The target is a plasmid stabilization system protein from Flavobacteriales, possibly a single domain of it. Its binding site is a mostly helical surface, bordered by an N-terminal strand, that mixes nonpolar, polar and charged side chains. The binder is an antibody Fv.

Target sequence: MIIWNKRAENSLDKITNYIGKHFSQKEEDVFVIQVLETLTAIAEFPKAYPETKLLKGARKAVIHPHSTLFYRIDSKKKIRLLLFWDNRNNPRKLK

Starting design: VH: QVQLQQSDAELVKPGASVKISCKASGYFMRLFATHWVKQKPEQGLEWIGYINPKKGTIKYNEKFKGKATLTADKSSSTAYMQLNSLTSEDSAVYFCKMTMPIYWGQGTTLTVSS VL: DIVMTQSQKFMSTSLGNRVSVTCKASQNVHNYVAWFQQKPGQSPKTLIYSTSIRLSGVPDRFTGSGSGTDFTLTINNVQSEDLAEYFCQQYHASPYTFGGGTKLEIK

In silico complex, binder last:
């Protein structure tokens, strides 16, 4: 089961809005596909992506060279999405 | 799991209007454009247009302007396509799909018959 | 409008063979091409997007290739469940047009 934190929802909204505004709907659609495929992989193999010290208990999955998903395994059947991050941002802005 | 559930098949008379619904479920519902596609028996697929309810954007294939009207209700995660002034040429299976090109609804058969 | 042409309407093959379904765009669509499989009485199923990227759950025997105007869906080691119609679609420019389809038969 995939559970979306509000920060994850809001950060994905920001990225997709940026792509749609500055590029096109087709580029936004491709990015959304990449997100969905990453979520499918995480659901099948929750530990496939490396742990990170940037967020306690989190793992990171690079979706796109400029975009990373941080998530946590809450239980064997519960995956919690923490946020979508623009990799060009200063990592010290992570809480 | 993303699921798109479309409204039931419809049998209508020429000149009528119909409104086909497409309800999204699962974690995917929030941000994604809904595309509409027409398929006639023994014929190809035609792209009708899309609506992105989060951004308020709508785009139509010029061929379907005036025939199709796309709307969405964000609170119910449902997209709609209204088809106006129906003729036998509008008899087809209509699919919704989420995001170009990944997830498809089950299809809604429209039969326009006198 | 960009025309997507699948020159072969029907193809026939045997189990275990390799087949290639072709699609030609009337103008450059870069890599914005998707491939769909449709079995009788069913919704289309997306196999490949961005020319060559296979969706999860799609068998490895399906591969996509090409660029610009010439695109190919290759099915290796054809299985009985691959009996279907195959469509390409460009999504480079609106309207996002489909190819006419190629029906694969297994003899």
């Amino acid at each position: 089961m995939i559970i979306w934190n509000k920060r994850a929802e809001n950060s994905l909204d920001k990225i997709t809005n940026y792509i749609g505004k500055h590029f096109s709907q087709k580029e936004e659609d491709v990015f959304v596909i990449q997100v969905l495929e990453t979520l499918t992989a995480i659901a099948e193999f929750p530990k496939a992506y490396p742990e990170t010290k940037l967020l306690k208990g989190a793992r990171k999955a690079v979706i796109h060279p400029h975009s990373t998903l941080f998530y946590r395994i809450d239980s064997k059947k519960k995956i919690r999405l923490l946020l979508f991050w623009d990799n060009r941002n200063n990592p010290r802005k992570l809480k | 799991q993303v699921q798109l559930q479309q409204s039931d098949a419809e049998l209508v008379k020429p000149g009528a209007s119909v409104k086909i619904s497409c309800k999204a479920s699962g974690y995917f519902m929030r941000l994604f454009a809904t595309h509409w596609v027409k398929q006639k028996p023994e014929q190809g697929l035609e792209w009708i247009g899309y609506i992105n309810p989060k951004k308020g954007t709508i785009k139509y294939n010029e061929k379907f302007k005036g025939k199709a009207t796309l709307t969405a209700d964000k609170s119910s995660s449902t997209a709609y396509m209204q088809l106006n002034s129906l003729t036998s040429e509008d008899s087809a299976v209509y699919f919704c799909k989420m995001t170009m090109p990944i997830y498809w609804g089950q299809g809604t058969t429209l039969t326009v018959s006198s | 409008d960009i025309v997507m042409t699948q020159s072969q309407k029907f193809m026939s093959t045997s189990l275990g063979n390799r087949v290639s379904v072709t699609c030609k765009a009337s103008q450059n669509v870069h890599n914005y091409v998707a491939w769909f499989q449709q079995k009788p009485g069913q919704s289309p199923k997306t196999l490949i997007y961005s020319t060559s990227i296979r969706l999860s759950g799609v068998p490895d025997r399906f591969t996509g290739s090409g660029s610009g105007t010439d695109f190919t869906l290759t099915i290796n080691n054809v299985q009985s469940e691959d009996l279907a119609e195959y469509f390409c679609q460009q999504y480079h420019a609106s309207p996002y047009t489909f190819g006419g389809g190629t029906k694969l038969e297994i003899k």

Residues are numbered sequentially along each chain, not by an antibody scheme. Binder residues are labeled VH or VL, and unlabeled residues belong to the target. All structures are modeled, and every effect on binding is a prediction, not a measurement.

In the starting design, VH CDR-H1 lies against target I2, L12, V32 and L36, CDR-H2 faces N17, Q25 and E28, and CDR-H3 covers I33. VL runs along the same helix from K26 to E37. Each variant is made from the current lead and compared with it.

VH R30K/K55R is a better predicted binder than the start and becomes the current lead. The salt bridge from VH position 30 moves from E9 to D13. VH R55 keeps the bridge to E28, touches G20 and hydrogen bonds to Q25 in place of N17. Arginine's broad guanidinium group may suit this cluster of acceptors, although the two changes are not tested separately.

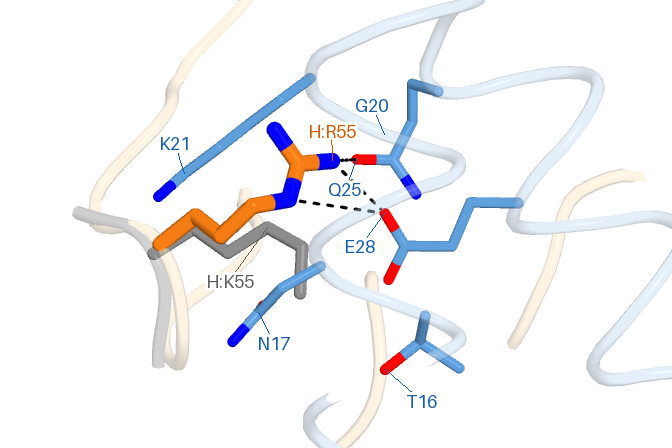
VH K55R near target N17, G20, Q25 and E28, with the old side chain gray, the new one orange and target residues blue. These views use one predicted model apiece and draw its polar contacts as dashes; the text counts only contacts that most of the models share.

VH F28N/M100K is less likely to bind, by the model. VH F28 rests against W4, L36 and L39, whereas asparagine only grazes I2 and W4. VH M100 lies against D29 and bonds to it through the backbone, but lysine loses both interactions. Its charge ends up near nonpolar I33, a plausible cost.

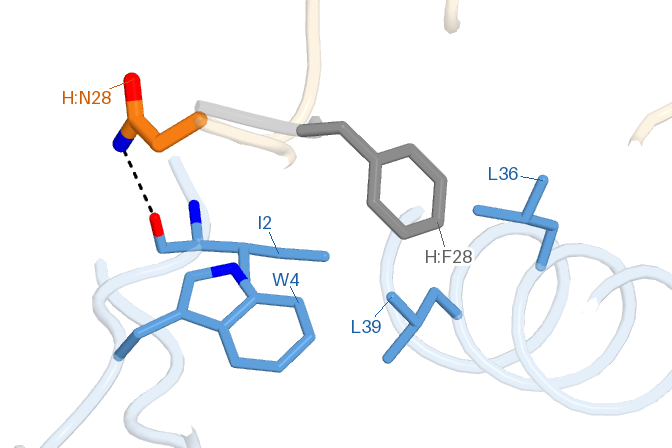
VH F28N beside target I2, W4, L36 and L39.

VH N52T with VL L55R is inferior by the score. The VH N52 amide hydrogen bonds to Q25 and E28, while threonine merely touches Q25, perhaps because its hydroxyl has less reach. VL R55 forms no salt bridge with E37 and makes less contact with it than leucine does.

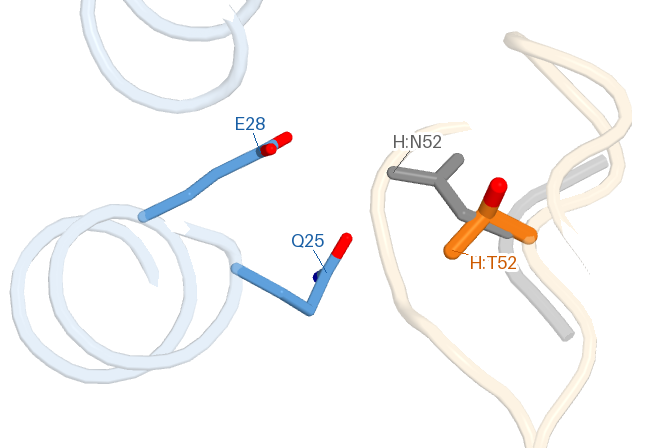
VH N52T beside target Q25 and E28.

VL Y32N/L55S is computed to be unfavorable. VL N32 still meets K26 but lacks the tyrosine's hydrogen bond to E27, and VL S55 scarcely reaches E37. Both side chains are smaller, so they probably leave these glutamates less well engaged.

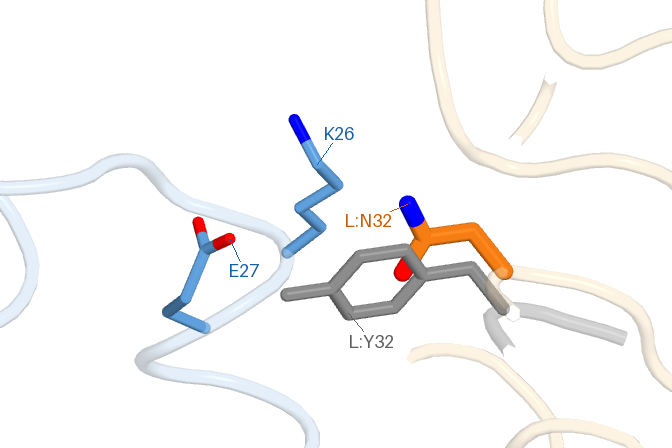
VL Y32N next to target K26 and E27.

Combining VH Y103N with VL H92R gives a poorer predicted binder. VH Y103 contacts L36, and the short, polar asparagine has no stable partner. VL R92 retains the backbone hydrogen bond to K26 but not the side-chain one, and puts a positive charge near that lysine. VH K30 and K54 also lose their bridges to D13, so several causes are possible.

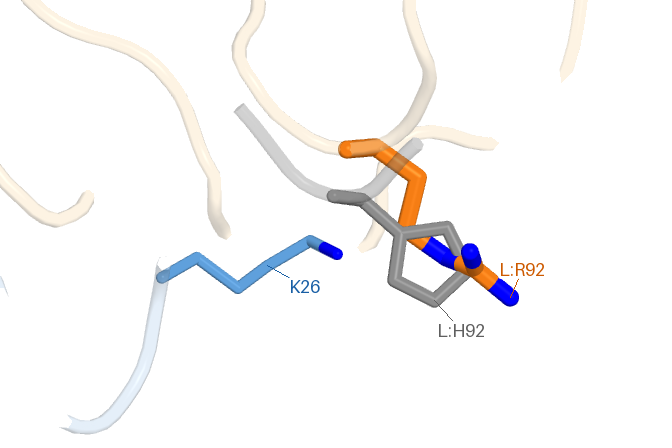
VL H92R next to target K26.

By the model, VH Y50R with VL S56N is less likely to bind. Arginine at VH position 50 preserves contact with Q25. The clearer loss is at VL S56, whose backbone and hydroxyl both bond to E37. Asparagine makes neither bond, suggesting that serine's compact shape fits this carboxylate better.

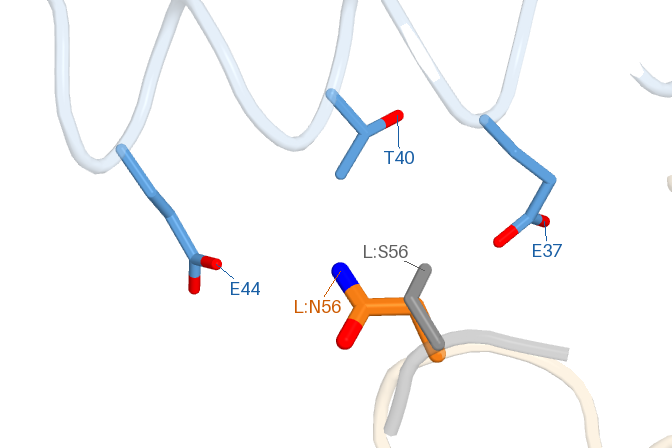
VL S56N near target E37, T40 and E44.

VH Y103S with VL Y49F is also inferior by the score. The VL framework ring stays against I33 without its hydroxyl, while VH S103 gives up the L36 contact. Removing the large VH side chain may be the cost, but the bonds from VH K30 to D13 and VH H35 to D29 disappear as well.

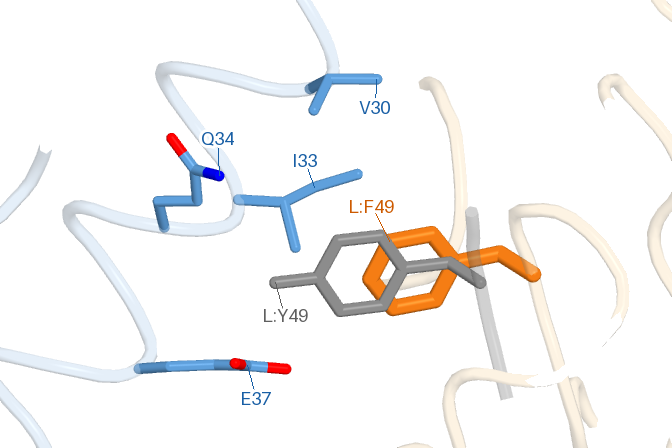
VL Y49F among target V30, I33, Q34 and E37.

The model finds VH H35L/R55S unfavorable. Leucine cannot reproduce the hydrogen bond from VH H35 to D29. Serine is short and uncharged, and loses everything VH R55 does at G20, Q25 and E28. Two neighboring target carboxylates thus lose partners, which likely accounts for the result.

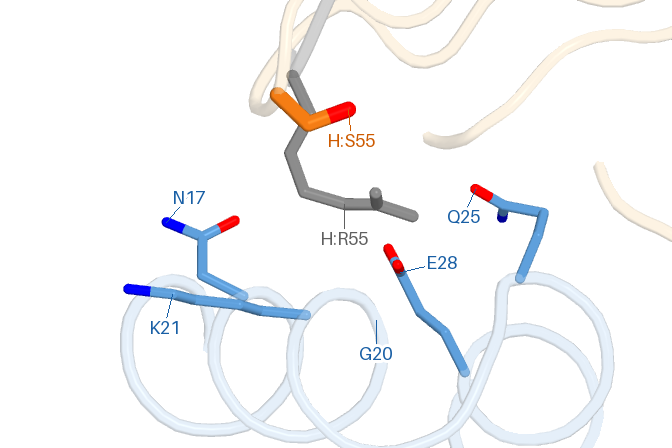
VH R55S near target N17, G20, Q25 and E28.

VH K54S with VL Y32W is more likely to bind, by the model, and is carried forward in the current lead. VH S54 trades a salt bridge with D13 for a hydrogen bond to N17, while VH K30 still pairs with D13. VL W32 gives up the hydrogen bond to E27 and lays its larger ring against both K26 and E27. Less crowding of positive charge or broader ring contact could each help.

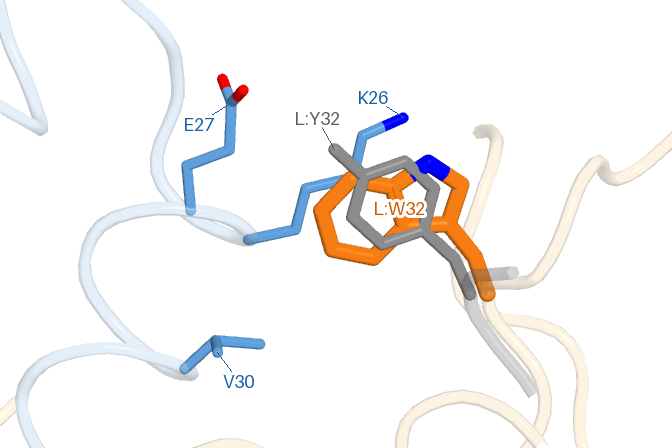
VL Y32W beside target K26, E27 and V30.

VH M100R/I102N, in CDR-H3, is a poorer predicted binder. Methionine contacts D29 and isoleucine contacts I33 and E37, but neither replacement holds on to the target. Even with acidic residues close by, this stretch seems to prefer nonpolar side chains that fit against the helix.

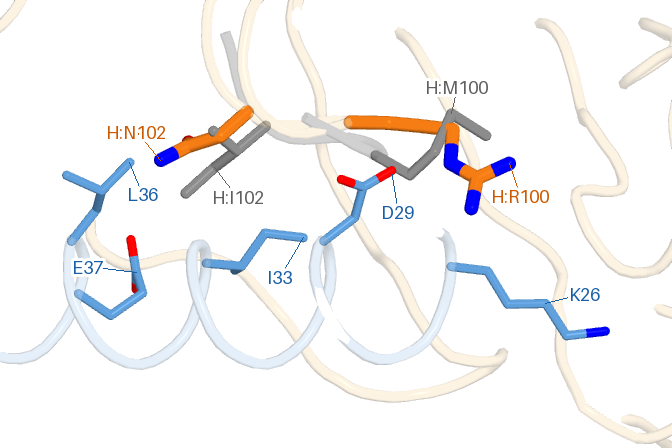
VH M100R/I102N facing target K26, D29, I33, L36 and E37.

VH Y50L/R55K is computed to be strongly unfavorable. VH L50 hardly reaches Q25, which the tyrosine covers. VH K55 keeps the E28 salt bridge but loses the hydrogen bond to Q25 and the contacts with N17 and G20, and VH S54 lets go of N17. Weakening Q25 contact from two positions at once may explain the size of the drop.

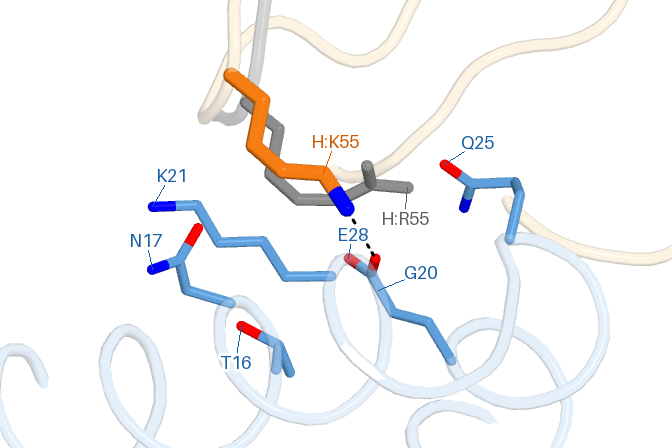
VH R55K near target N17, G20, Q25 and E28.

The score places VH F28L/M29W as inferior to the current lead. VH L28 touches W4 instead of L36, and VH W29 loses the methionine's contacts with W4 and E9. The bulky indole may unsettle CDR-H1, since VH Y27 also leaves I2 and VH F32 leaves L12.

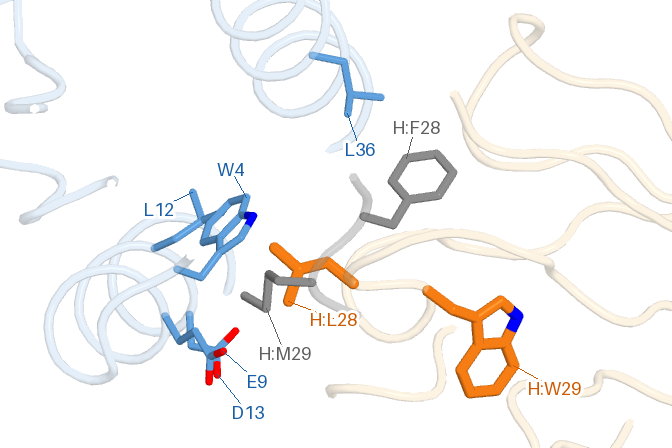
VH F28L/M29W near target W4, E9, L12 and L36.

VH F28V/F32N leaves predicted binding about unchanged and is not retained. The phenylalanine contacts with L36, L12 and V32 give way to glancing ones, while VH Y27 picks up W4. The contacts do not explain this tolerance. It does caution against blaming the earlier setbacks on removal of VH F28 alone.

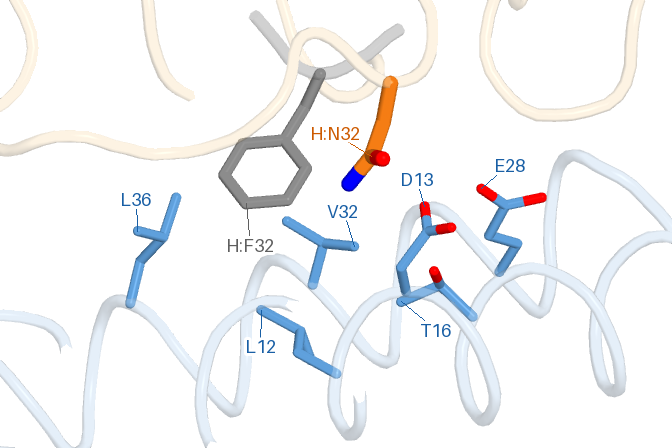
VH F32N near target L12, T16, E28 and V32.

VH R55H with VL Y91D is less likely to bind, by the model. VH H55 still touches N17, but misses G20 and Q25 and replaces the E28 salt bridge with a hydrogen bond. Histidine is shorter than arginine and mostly neutral, which may matter here. VL position 91 makes only marginal contact with either side chain, though aspartate adds negative charge near an acidic helix.

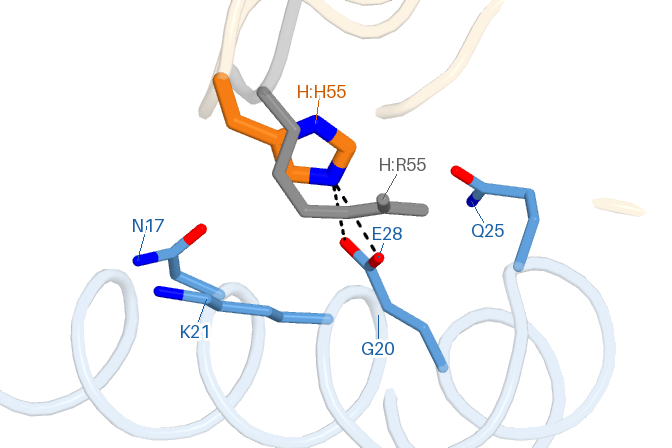
VH R55H near target N17, G20, Q25 and E28.

VL W32Y/H92Q is comparable by the score, and the current lead stays. The restored VL Y32 contacts K26 and again hydrogen bonds to E27. VL Q92 keeps only the backbone bond to K26. Either aromatic ring therefore appears adequate at VL position 32, and the histidine's side-chain bond seems dispensable.

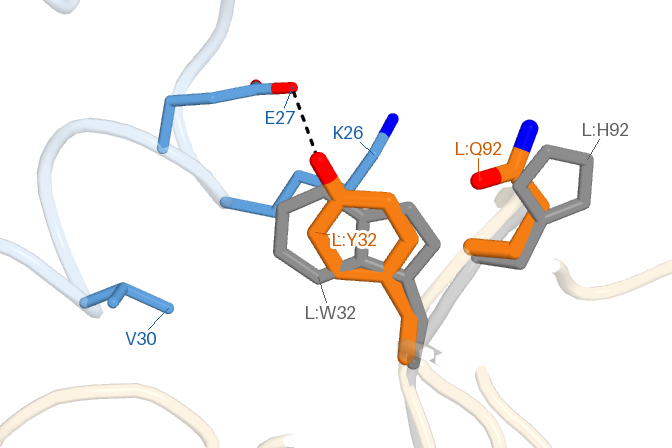
VL W32Y/H92Q beside target K26, E27 and V30.

VH Y50H with VL Y49V makes a poorer predicted binder. VH H50 maintains contact with Q25, but VL V49 no longer reaches I33. Nearby, VL L55 loses its contact with E37 and VL S56 loses its backbone bond. The ring at VL position 49 may both cover I33 and support the adjoining loop.

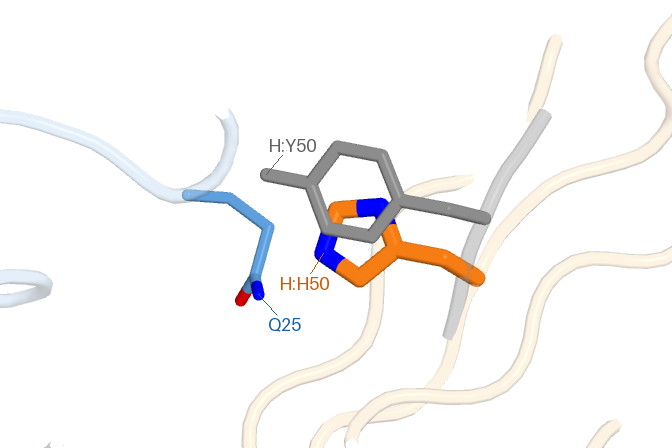
VH Y50H next to target Q25.

VH P101G with VL Y96H is computed to be favorable and becomes the current lead. Glycine gives up the proline's contact with I33, and VL position 96 has no stable target contact before or after. However, VH T99 now reaches I33 and VH M100 reaches V30. A more flexible CDR-H3 may settle better against the helix, though an indirect effect of VL H96 cannot be excluded.

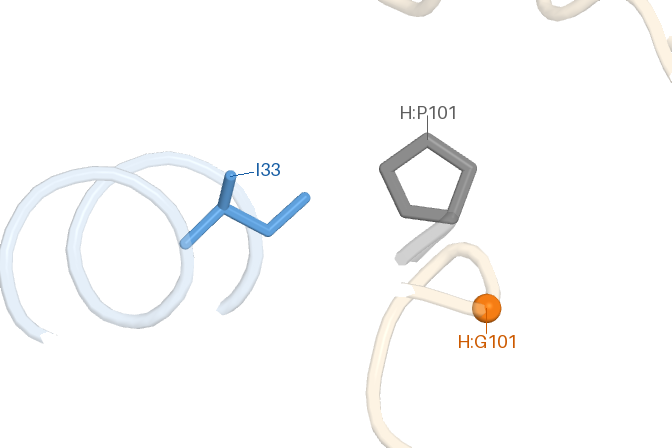
VH P101G next to target I33.

The best design overall carries VH R30K/K54S/K55R/P101G and VL Y32W/Y96H. It is a far better predicted binder than the start, and its interface is modeled with confidence.

Final design: VH: QVQLQQSDAELVKPGASVKISCKASGYFMKLFATHWVKQKPEQGLEWIGYINPSRGTIKYNEKFKGKATLTADKSSSTAYMQLNSLTSEDSAVYFCKMTMGIYWGQGTTLTVSS VL: DIVMTQSQKFMSTSLGNRVSVTCKASQNVHNWVAWFQQKPGQSPKTLIYSTSIRLSGVPDRFTGSGSGTDFTLTINNVQSEDLAEYFCQQYHASPHTFGGGTKLEIK

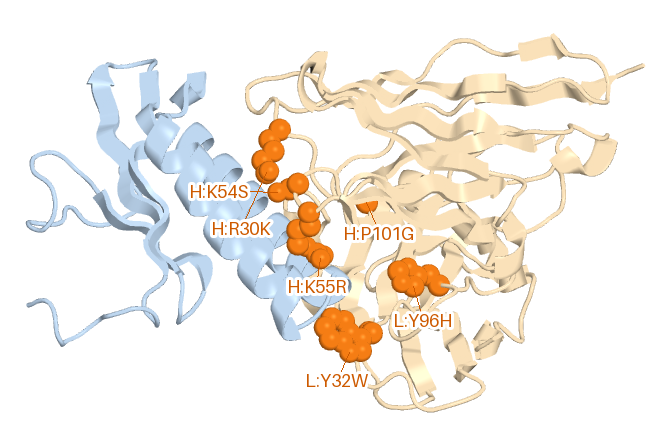
The final complex, with the target pale blue, the binder pale orange and side chains that differ from the start as orange spheres.

Because all changes come in pairs, preferences at single positions remain inferences. The predictions favor close, largely nonpolar cover of target V30, V32, I33 and L36, supplied by VH T99, M100 and I102 and an aromatic ring at VL position 49. Glycine at VH position 101 is compatible with that fit. VH Y27, F28 and F32 extend the cover to I2, W4, L12 and L39, although the last two rings can be replaced together without a clear predicted cost.

On the polar side, the predictions favor arginine at VH position 55 and asparagine at VH position 52 for Q25 and E28, with VH Y50 against Q25. The preferred design also pairs VH K30 with D13, VH S54 with N17, VH H35 with D29 and VL S56 with E37. K26 and E27 suit tyrosine or tryptophan at VL position 32, with a backbone bond to K26 from VL position 92.

The model disfavors variants that shorten VH R55, shrink VH Y103 or the VL rings at positions 32 and 49, or strip hydrogen-bond partners from E28, D29 and E37. Adding positive charge simply because the site is acidic is also best avoided, as lysine or arginine at VH position 100 and arginine at VL position 55 form no new salt bridge and appear only in poorer predicted binders.